User: A phenylalanine sits on a helix of this target, in a site ringed by lysines and arginines. The protein is the ribonuclease P protein component from the Patescibacteria group, and I have an 80-residue minibinder design for it.

Target: MLPKMHRLKSSRDFNKVFKGGKTADNLFLKIKFLKNRQNVTRFGFIIGIKFSKRAAIRNLIKRRLRAAASSLFKETKPGFDIVIWPKEAVKKETDYQALLIHLKGLLNKNDLLFI

Starting design: HNPMPEPLDNFRDVLEHADFSYSEMKEAAEAFAMHIVQQIEDAAEDDGRPMSNDELDALPEEAEGRSEAVLEEYLRRQAQ

Co-folded model of the target and the binder:
Amino acid sequence: MLPKMHRLKSSRDFNKVFKGGKTADNLFLKIKFLKNRQNVTRFGFIIGIKFSKRAAIRNLIKRRLRAAASSLFKETKPGFDIVIWPKEAVKKETDYQALLIHLKGLLNKNDLLFI
Amino acid sequence: HNPMPEPLDNFRDVLEHADFSYSEMKEAAEAFAMHIVQQIEDAAEDDGRPMSNDELDALPEEAEGRSEAVLEEYLRRQAQ
Repeated sequence: MLPKMHRLKSSRDFNKVFKGGKTADNLFLKIKFLKNRQNVTRFGFIIGIKFSKRAAIRNLIKRRLRAAASSLFKETKPGFDIVIWPKEAVKKETDYQALLIHLKGLLNKNDLLFI
Repeated sequence: HNPMPEPLDNFRDVLEHADFSYSEMKEAAEAFAMHIVQQIEDAAEDDGRPMSNDELDALPEEAEGRSEAVLEEYLRRQAQ
């Protein structure tokens, strides 16, 4: 489970990511990210009706994405607010390990991981 | 009867200050709606009362409806 200190909760800080954040994507995921003034990286997740009209599918993918972020936050450079969307290539069959690989790859390509 | 004023005020602020295309405005409306849903879900989880499947079905549609209404109001003002 993603710890509360790593969840992007503030509407004000969410606003800042949209106003000034960088956008990046791969085939499966899109992120928007912005340097924050905290000592920790925080994650937000956007799985809306445009992705799937079925709540069961949205919640399944959200739980898997939160689990992927939960396994990655210690490897992620501190001080970023990161908002994550699944793209249409993500299906209900897209398991946790697939989402983890794609999220890690996207974070790495954008220099957001410790390496 | 449950308004979502603060997050929707932040969405209004984004619309006023970002140079968004219409497509980007629609994306933002969805994003703010889902952020509101996430805040409500997290608060319920923190209280030890996770949302039911029925609540998870209804809340995203209500939140998107409210964000779309904010967007429509903004576009109406810009057309004046």

How do they fit together?

Reply: That phenylalanine is target F18. With F14 and I46 it forms a hydrophobic patch, covered by A28, A31, F32 and M34 of binder helix 2. Helix 1 lies along target S11, N15 and K19, and helix 3 meets target I49. All structures and judgments of binding here come from computation, not from experiments.

User: What does H17→E do in the binder's loop after helix 1?

Reply: The mutant ranks level with the start, which remains the running best. Histidine only grazes target K19, whereas glutamate rests against it and forms a salt bridge. Binder E61 loses contact with target I49, which may offset the gain.

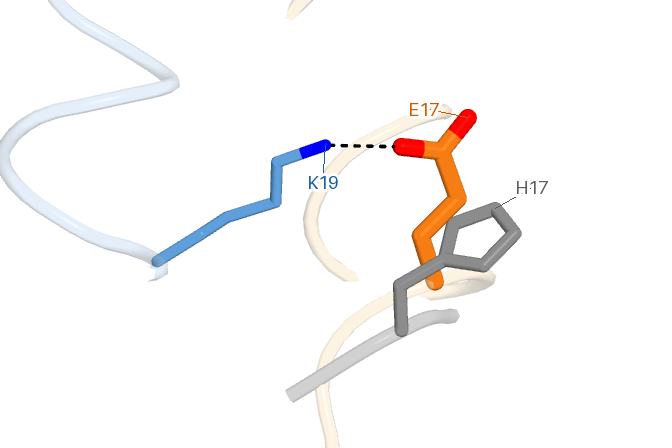
H17→E beside target K19, with the old side chain gray, the new one orange and target residues blue. In every panel, a dashed line is a polar contact in that particular model; some don't hold up in repeat predictions, and the text doesn't count them.

User: And P7→A, in helix 1?

Reply: It scores about the same and is not kept. Proline and alanine both sit at the fringe of the site, hardly reaching target S11.

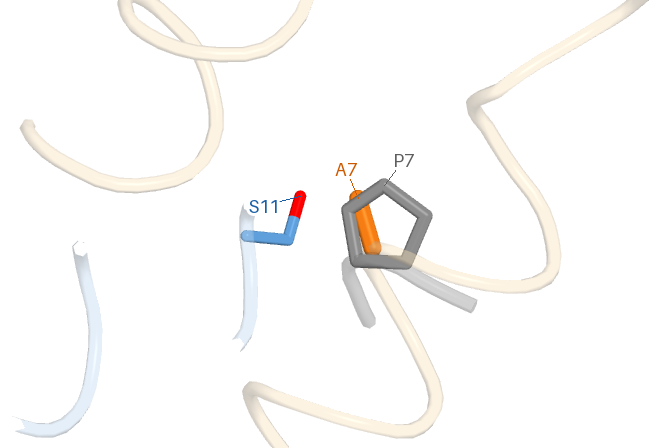
P7→A beside target S11.

User: How does E30→N fare in helix 2?

Reply: It ranks lower. Glutamate lies against target K50, but the mutant cannot be placed reliably on the target, so its contacts are unknown. Losing a negative charge near a lysine is a plausible cause.

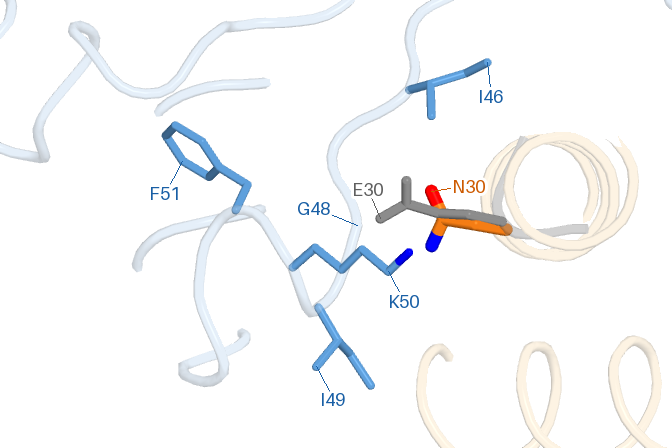
E30→N with target I46, G48, I49, K50 and F51.

User: What about E27→R on the same helix?

Reply: This mutant scores far below the start. E27 forms a salt bridge with K30 on a target strand, and with arginine no dependable arrangement of the complex emerges. Reversing the charge probably turns attraction into repulsion.

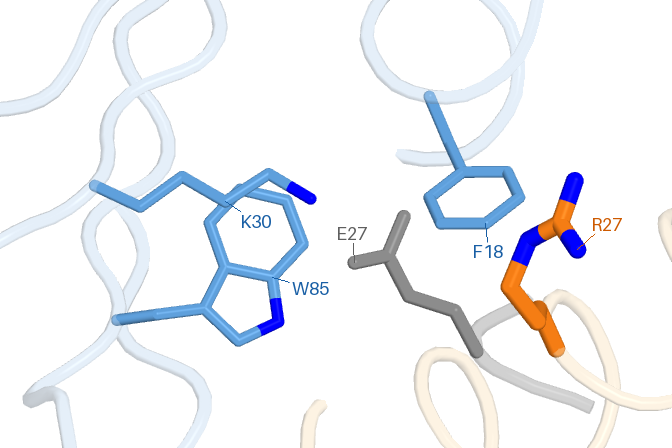
E27→R with target F18, K30 and W85.

User: What happens with Q38→D, further along helix 2?

Reply: The ranking holds steady, so glutamine stays. It only brushes target K62 and R66, while aspartate makes salt bridges to both, and binder H35 gains a hydrogen bond to target S11. The cost of pulling water off those charges may cancel the benefit.

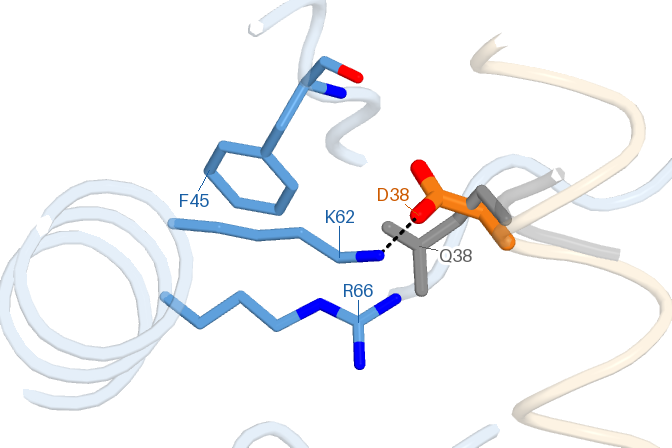
Q38→D with target F45, K62 and R66.

User: And P60→A, in helix 3?

Reply: The modelled interface improves, making this the running best. Both residues lean on target I49, but alanine suits a helical backbone better and may let the helix settle differently. Binder N53 now meets target A56, binder Q38 hydrogen-bonds to target K62, and binder E27 packs against target K30, although binder D42 loses its salt bridge to target R66.

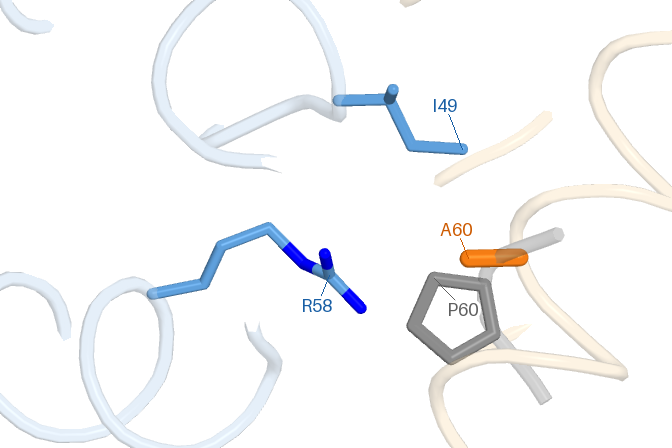
P60→A with target I49 and R58.

User: With A60 in place, what does H35→Y do in helix 2?

Reply: It ranks below the running best. Tyrosine keeps histidine's contacts with target S11 and F14 and adds hydrogen bonds to the backbone of K9, S10 and S11. However, binder Q39 loses its bond to the target K9 backbone, and binder Q38 switches from target K62 to the F45 backbone. The larger ring may be displacing its neighbours.

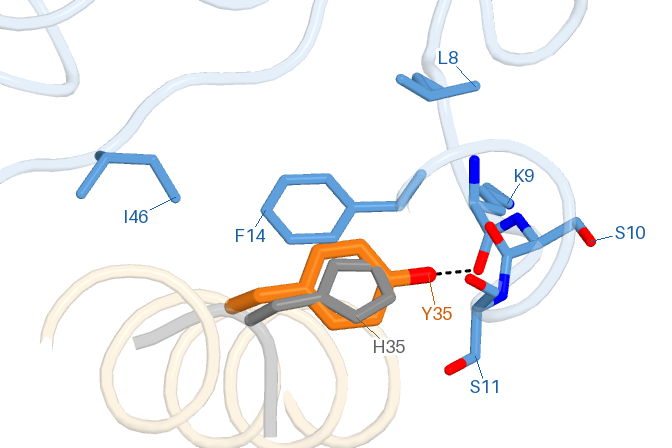
H35→Y with target K9, S10, S11, F14 and I46.

User: How about Q38→E?

Reply: The modelled interface is about as good as before, and the mutation is left out. A hydrogen bond to target K62 gives way to a salt bridge with target R66, apparently an even trade. Neither acid shows an advantage here.

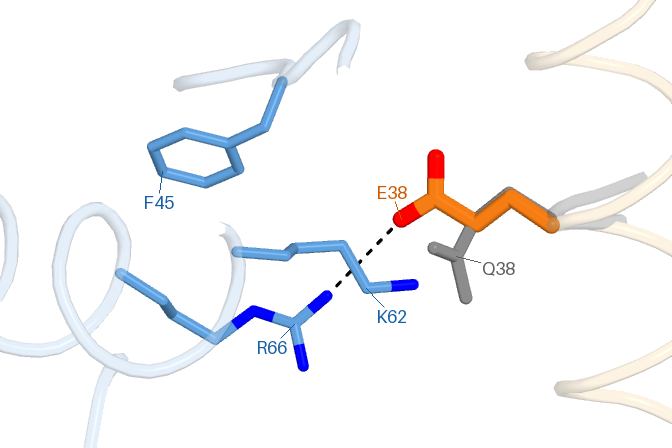
Q38→E with target F45, K62 and R66.

User: What comes of E30→I?

Reply: The modelled interface deteriorates. Glutamate now touches target G48 and K50, while isoleucine reaches only K50. Salt bridges from binder D42 and D46 to target R66 and K9 do not make up the difference. Since asparagine also ranks lower, the position seems to prefer glutamate's charge or reach.

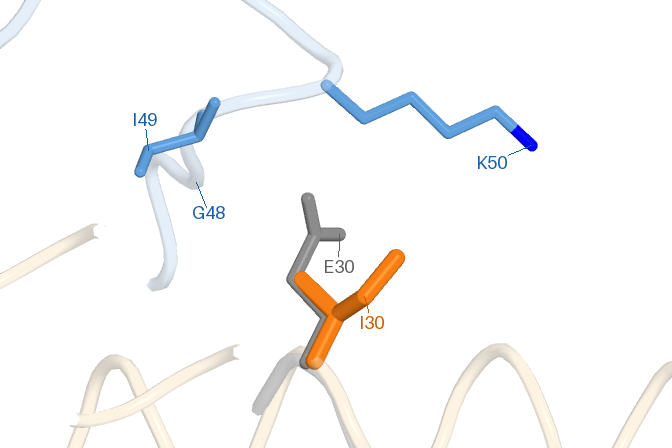
E30→I with target G48, I49 and K50.

User: And A60→Y?

Reply: Tyrosine scores below alanine. It still meets target I49 and extends to R58, but distant contacts disappear, including binder V14 with target F18 and binder H17 with target K19. Its bulk may tilt the binder away from the central patch.

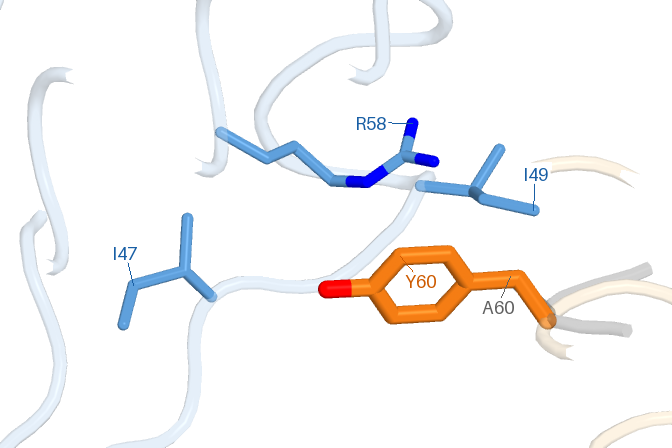
A60→Y with target I47, I49 and R58.

User: What does D57→E do in helix 3?

Reply: The mutant ranks lower. Aspartate hydrogen-bonds to the backbone of target A55 and pairs with target R58. Glutamate keeps the backbone bond and rests on A55, but the salt bridge goes, as does binder L56's contact with A55. The charge is identical, so the extra length is the likely problem.

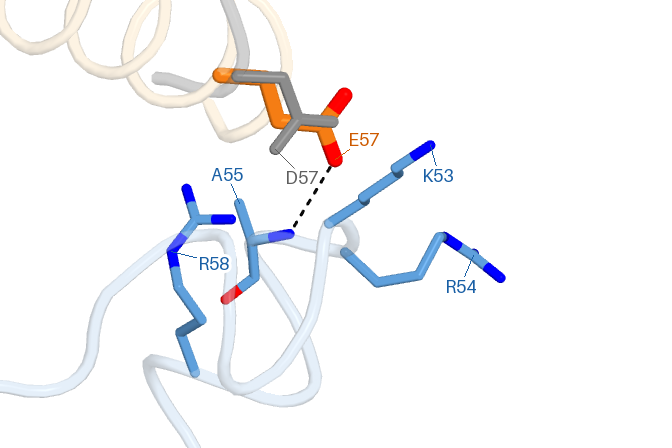
D57→E with target K53, R54, A55 and R58.

User: How does H35→N fare?

Reply: It scores far above the running best and is carried forward with A60. Asparagine retains the packing against target S11 and F14 and adds a hydrogen bond to the target K9 backbone. Binder P7 and F32 also close in on target S11, and binder D42 pairs with target K9. A compact amide may satisfy the backbone while letting the surfaces approach.

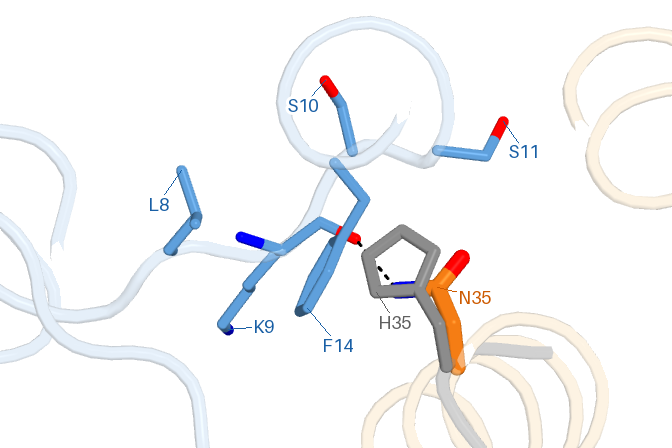
H35→N with target L8, K9, S10, S11 and F14.

User: What about P7→G?

Reply: This ranks higher and becomes the running best. Proline now rests on target S11, which glycine scarcely reaches. Binder N35 and Q39 gain hydrogen bonds to that serine as binder N10 loses its own. Binder V14 meets target K19, while binder D42 parts from target K9. Alanine makes no difference in the starting design, so glycine's flexibility or tiny size may matter, though the backgrounds differ.

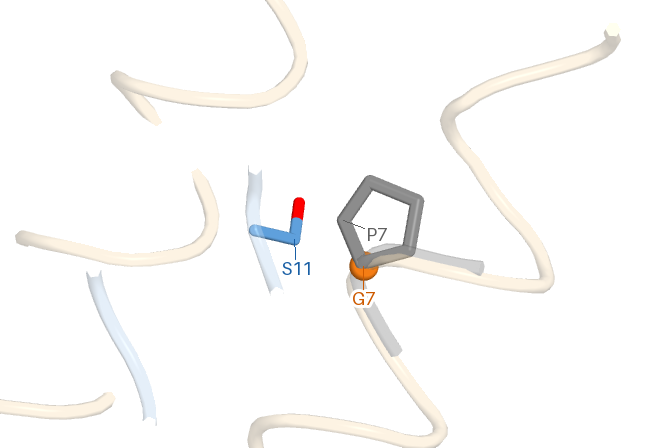
P7→G beside target S11.

User: And E6→Y, next door?

Reply: The modelled interface deteriorates sharply. Glutamate is almost clear of target S11, whereas tyrosine presses against it. Some contacts form elsewhere, but binder V14 leaves target N15 and binder F20 leaves target F18. The ring may wedge helix 1 out of position.

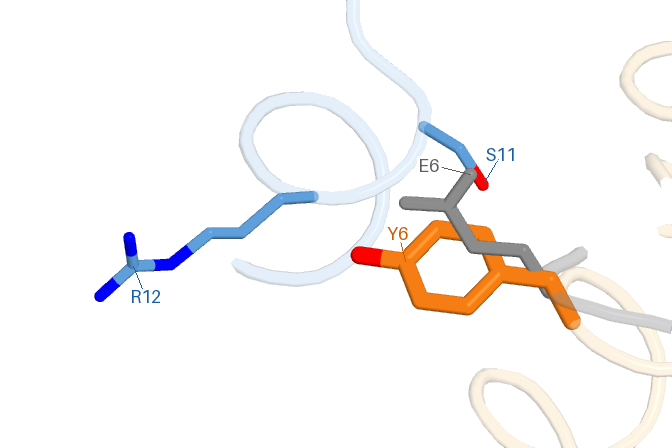
E6→Y with target S11 and R12.

User: What happens with H17→Q?

Reply: It ranks far lower. Glutamine hydrogen-bonds to target K19, which histidine only skims, and no other contact changes. The contacts do not explain this drop.

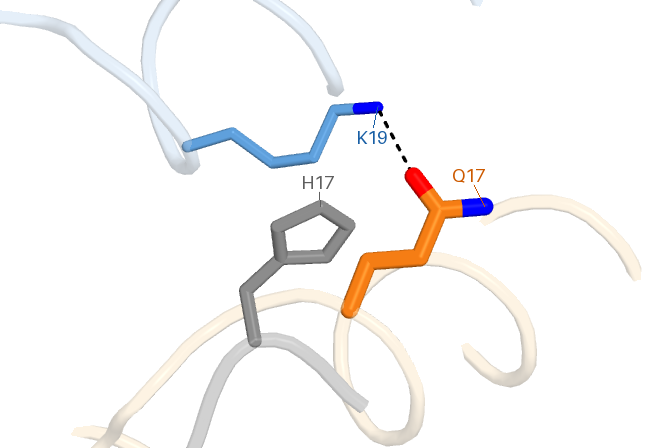
H17→Q beside target K19.

User: How about N35→L?

Reply: Leucine scores far below asparagine. It keeps the contact with target F14 and adds I46, but its side chain cannot make asparagine's hydrogen bonds to target S11 and the K9 backbone. Binder N10, V14 and F20 lose contacts too. Because the side chains are similar in size, polarity appears to matter as well as fit.

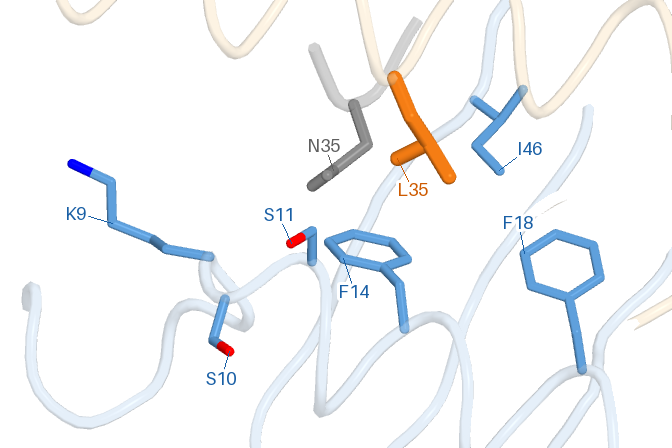
N35→L with target K9, S10, S11, F14, F18 and I46.

User: What does E27→D do?

Reply: It ranks alongside the running best, which keeps glutamate. Aspartate preserves both the salt bridge to target K30 and the contact with target W85. Set beside the arginine mutant, this suggests that charge matters more than length here.

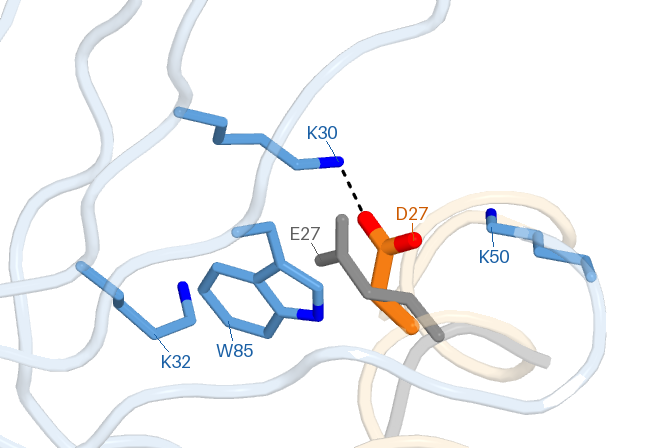
E27→D with target K30, K32, K50 and W85.

User: And F20→L, in the loop before helix 2?

Reply: There is no real change in rank, so phenylalanine stays. It touches target F18, while leucine finds no lasting partner. Binder A18 picks up target K19, which may compensate, or the aromatic contact may simply contribute little.

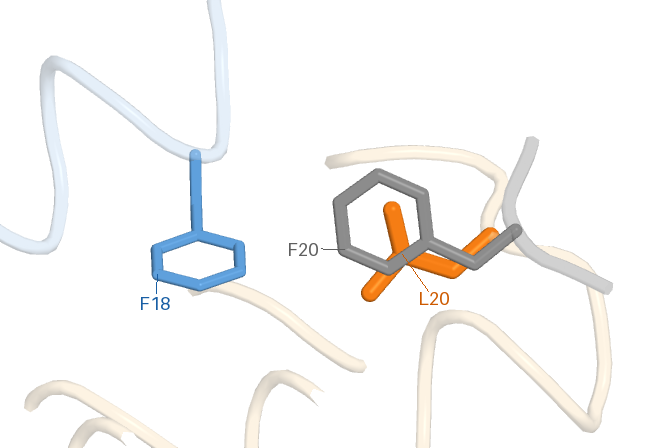
F20→L beside target F18.

User: What comes of E41→N, in helix 2?

Reply: The mutant scores on a par with the running best and is not adopted. Glutamate's salt bridge to target K62 disappears, and asparagine makes no consistent contact. That charge pair appears dispensable.

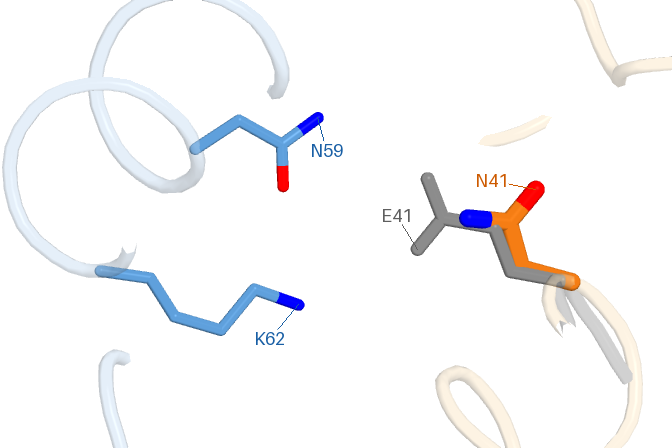
E41→N with target N59 and K62.

User: Which design is best overall?

Reply: The one carrying P7→G, H35→N and P60→A. It ranks far higher than the start, and its interface is predicted with confidence.

Final design: HNPMPEGLDNFRDVLEHADFSYSEMKEAAEAFAMNIVQQIEDAAEDDGRPMSNDELDALAEEAEGRSEAVLEEYLRRQAQ

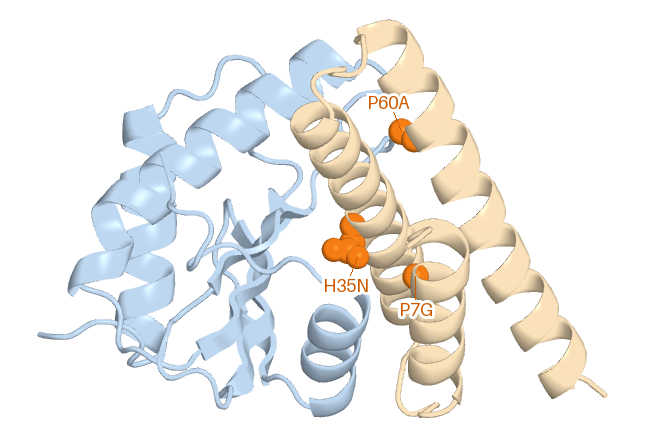
The whole final complex, with the target pale blue, the binder pale orange and the side chains that differ from the start as orange spheres.

User: So what does this target want from a binder?

Reply: The predictions favor a hydrophobic centre, with binder V14, A28, A31, F32 and M34 covering target F14, F18 and I46, flanked by binder N10 and D13 bonding to target N15 and K19. That rests on contacts alone, since none of these positions is mutated.

Beside that centre, they favor a compact hydrogen-bonding residue at binder position 35, where asparagine engages target S11 and the K9 backbone. Around it, they favor particular acids on the binder: either one at 27 facing target K30, glutamate at 30 near target G48 and K50, and aspartate at 57 against target A55. Small residues do best at binder positions 60 and 7, with alanine against target I49 and glycine near target S11.

The predictions argue against a positive charge at binder position 27, tyrosine at 6, 35 or 60, leucine at 35 and, for unclear reasons, glutamine at 17. New salt bridges from 17 or 38 bring no predicted gain in binding, so even on this basic surface, an acid's placement seems to count for more than added charge.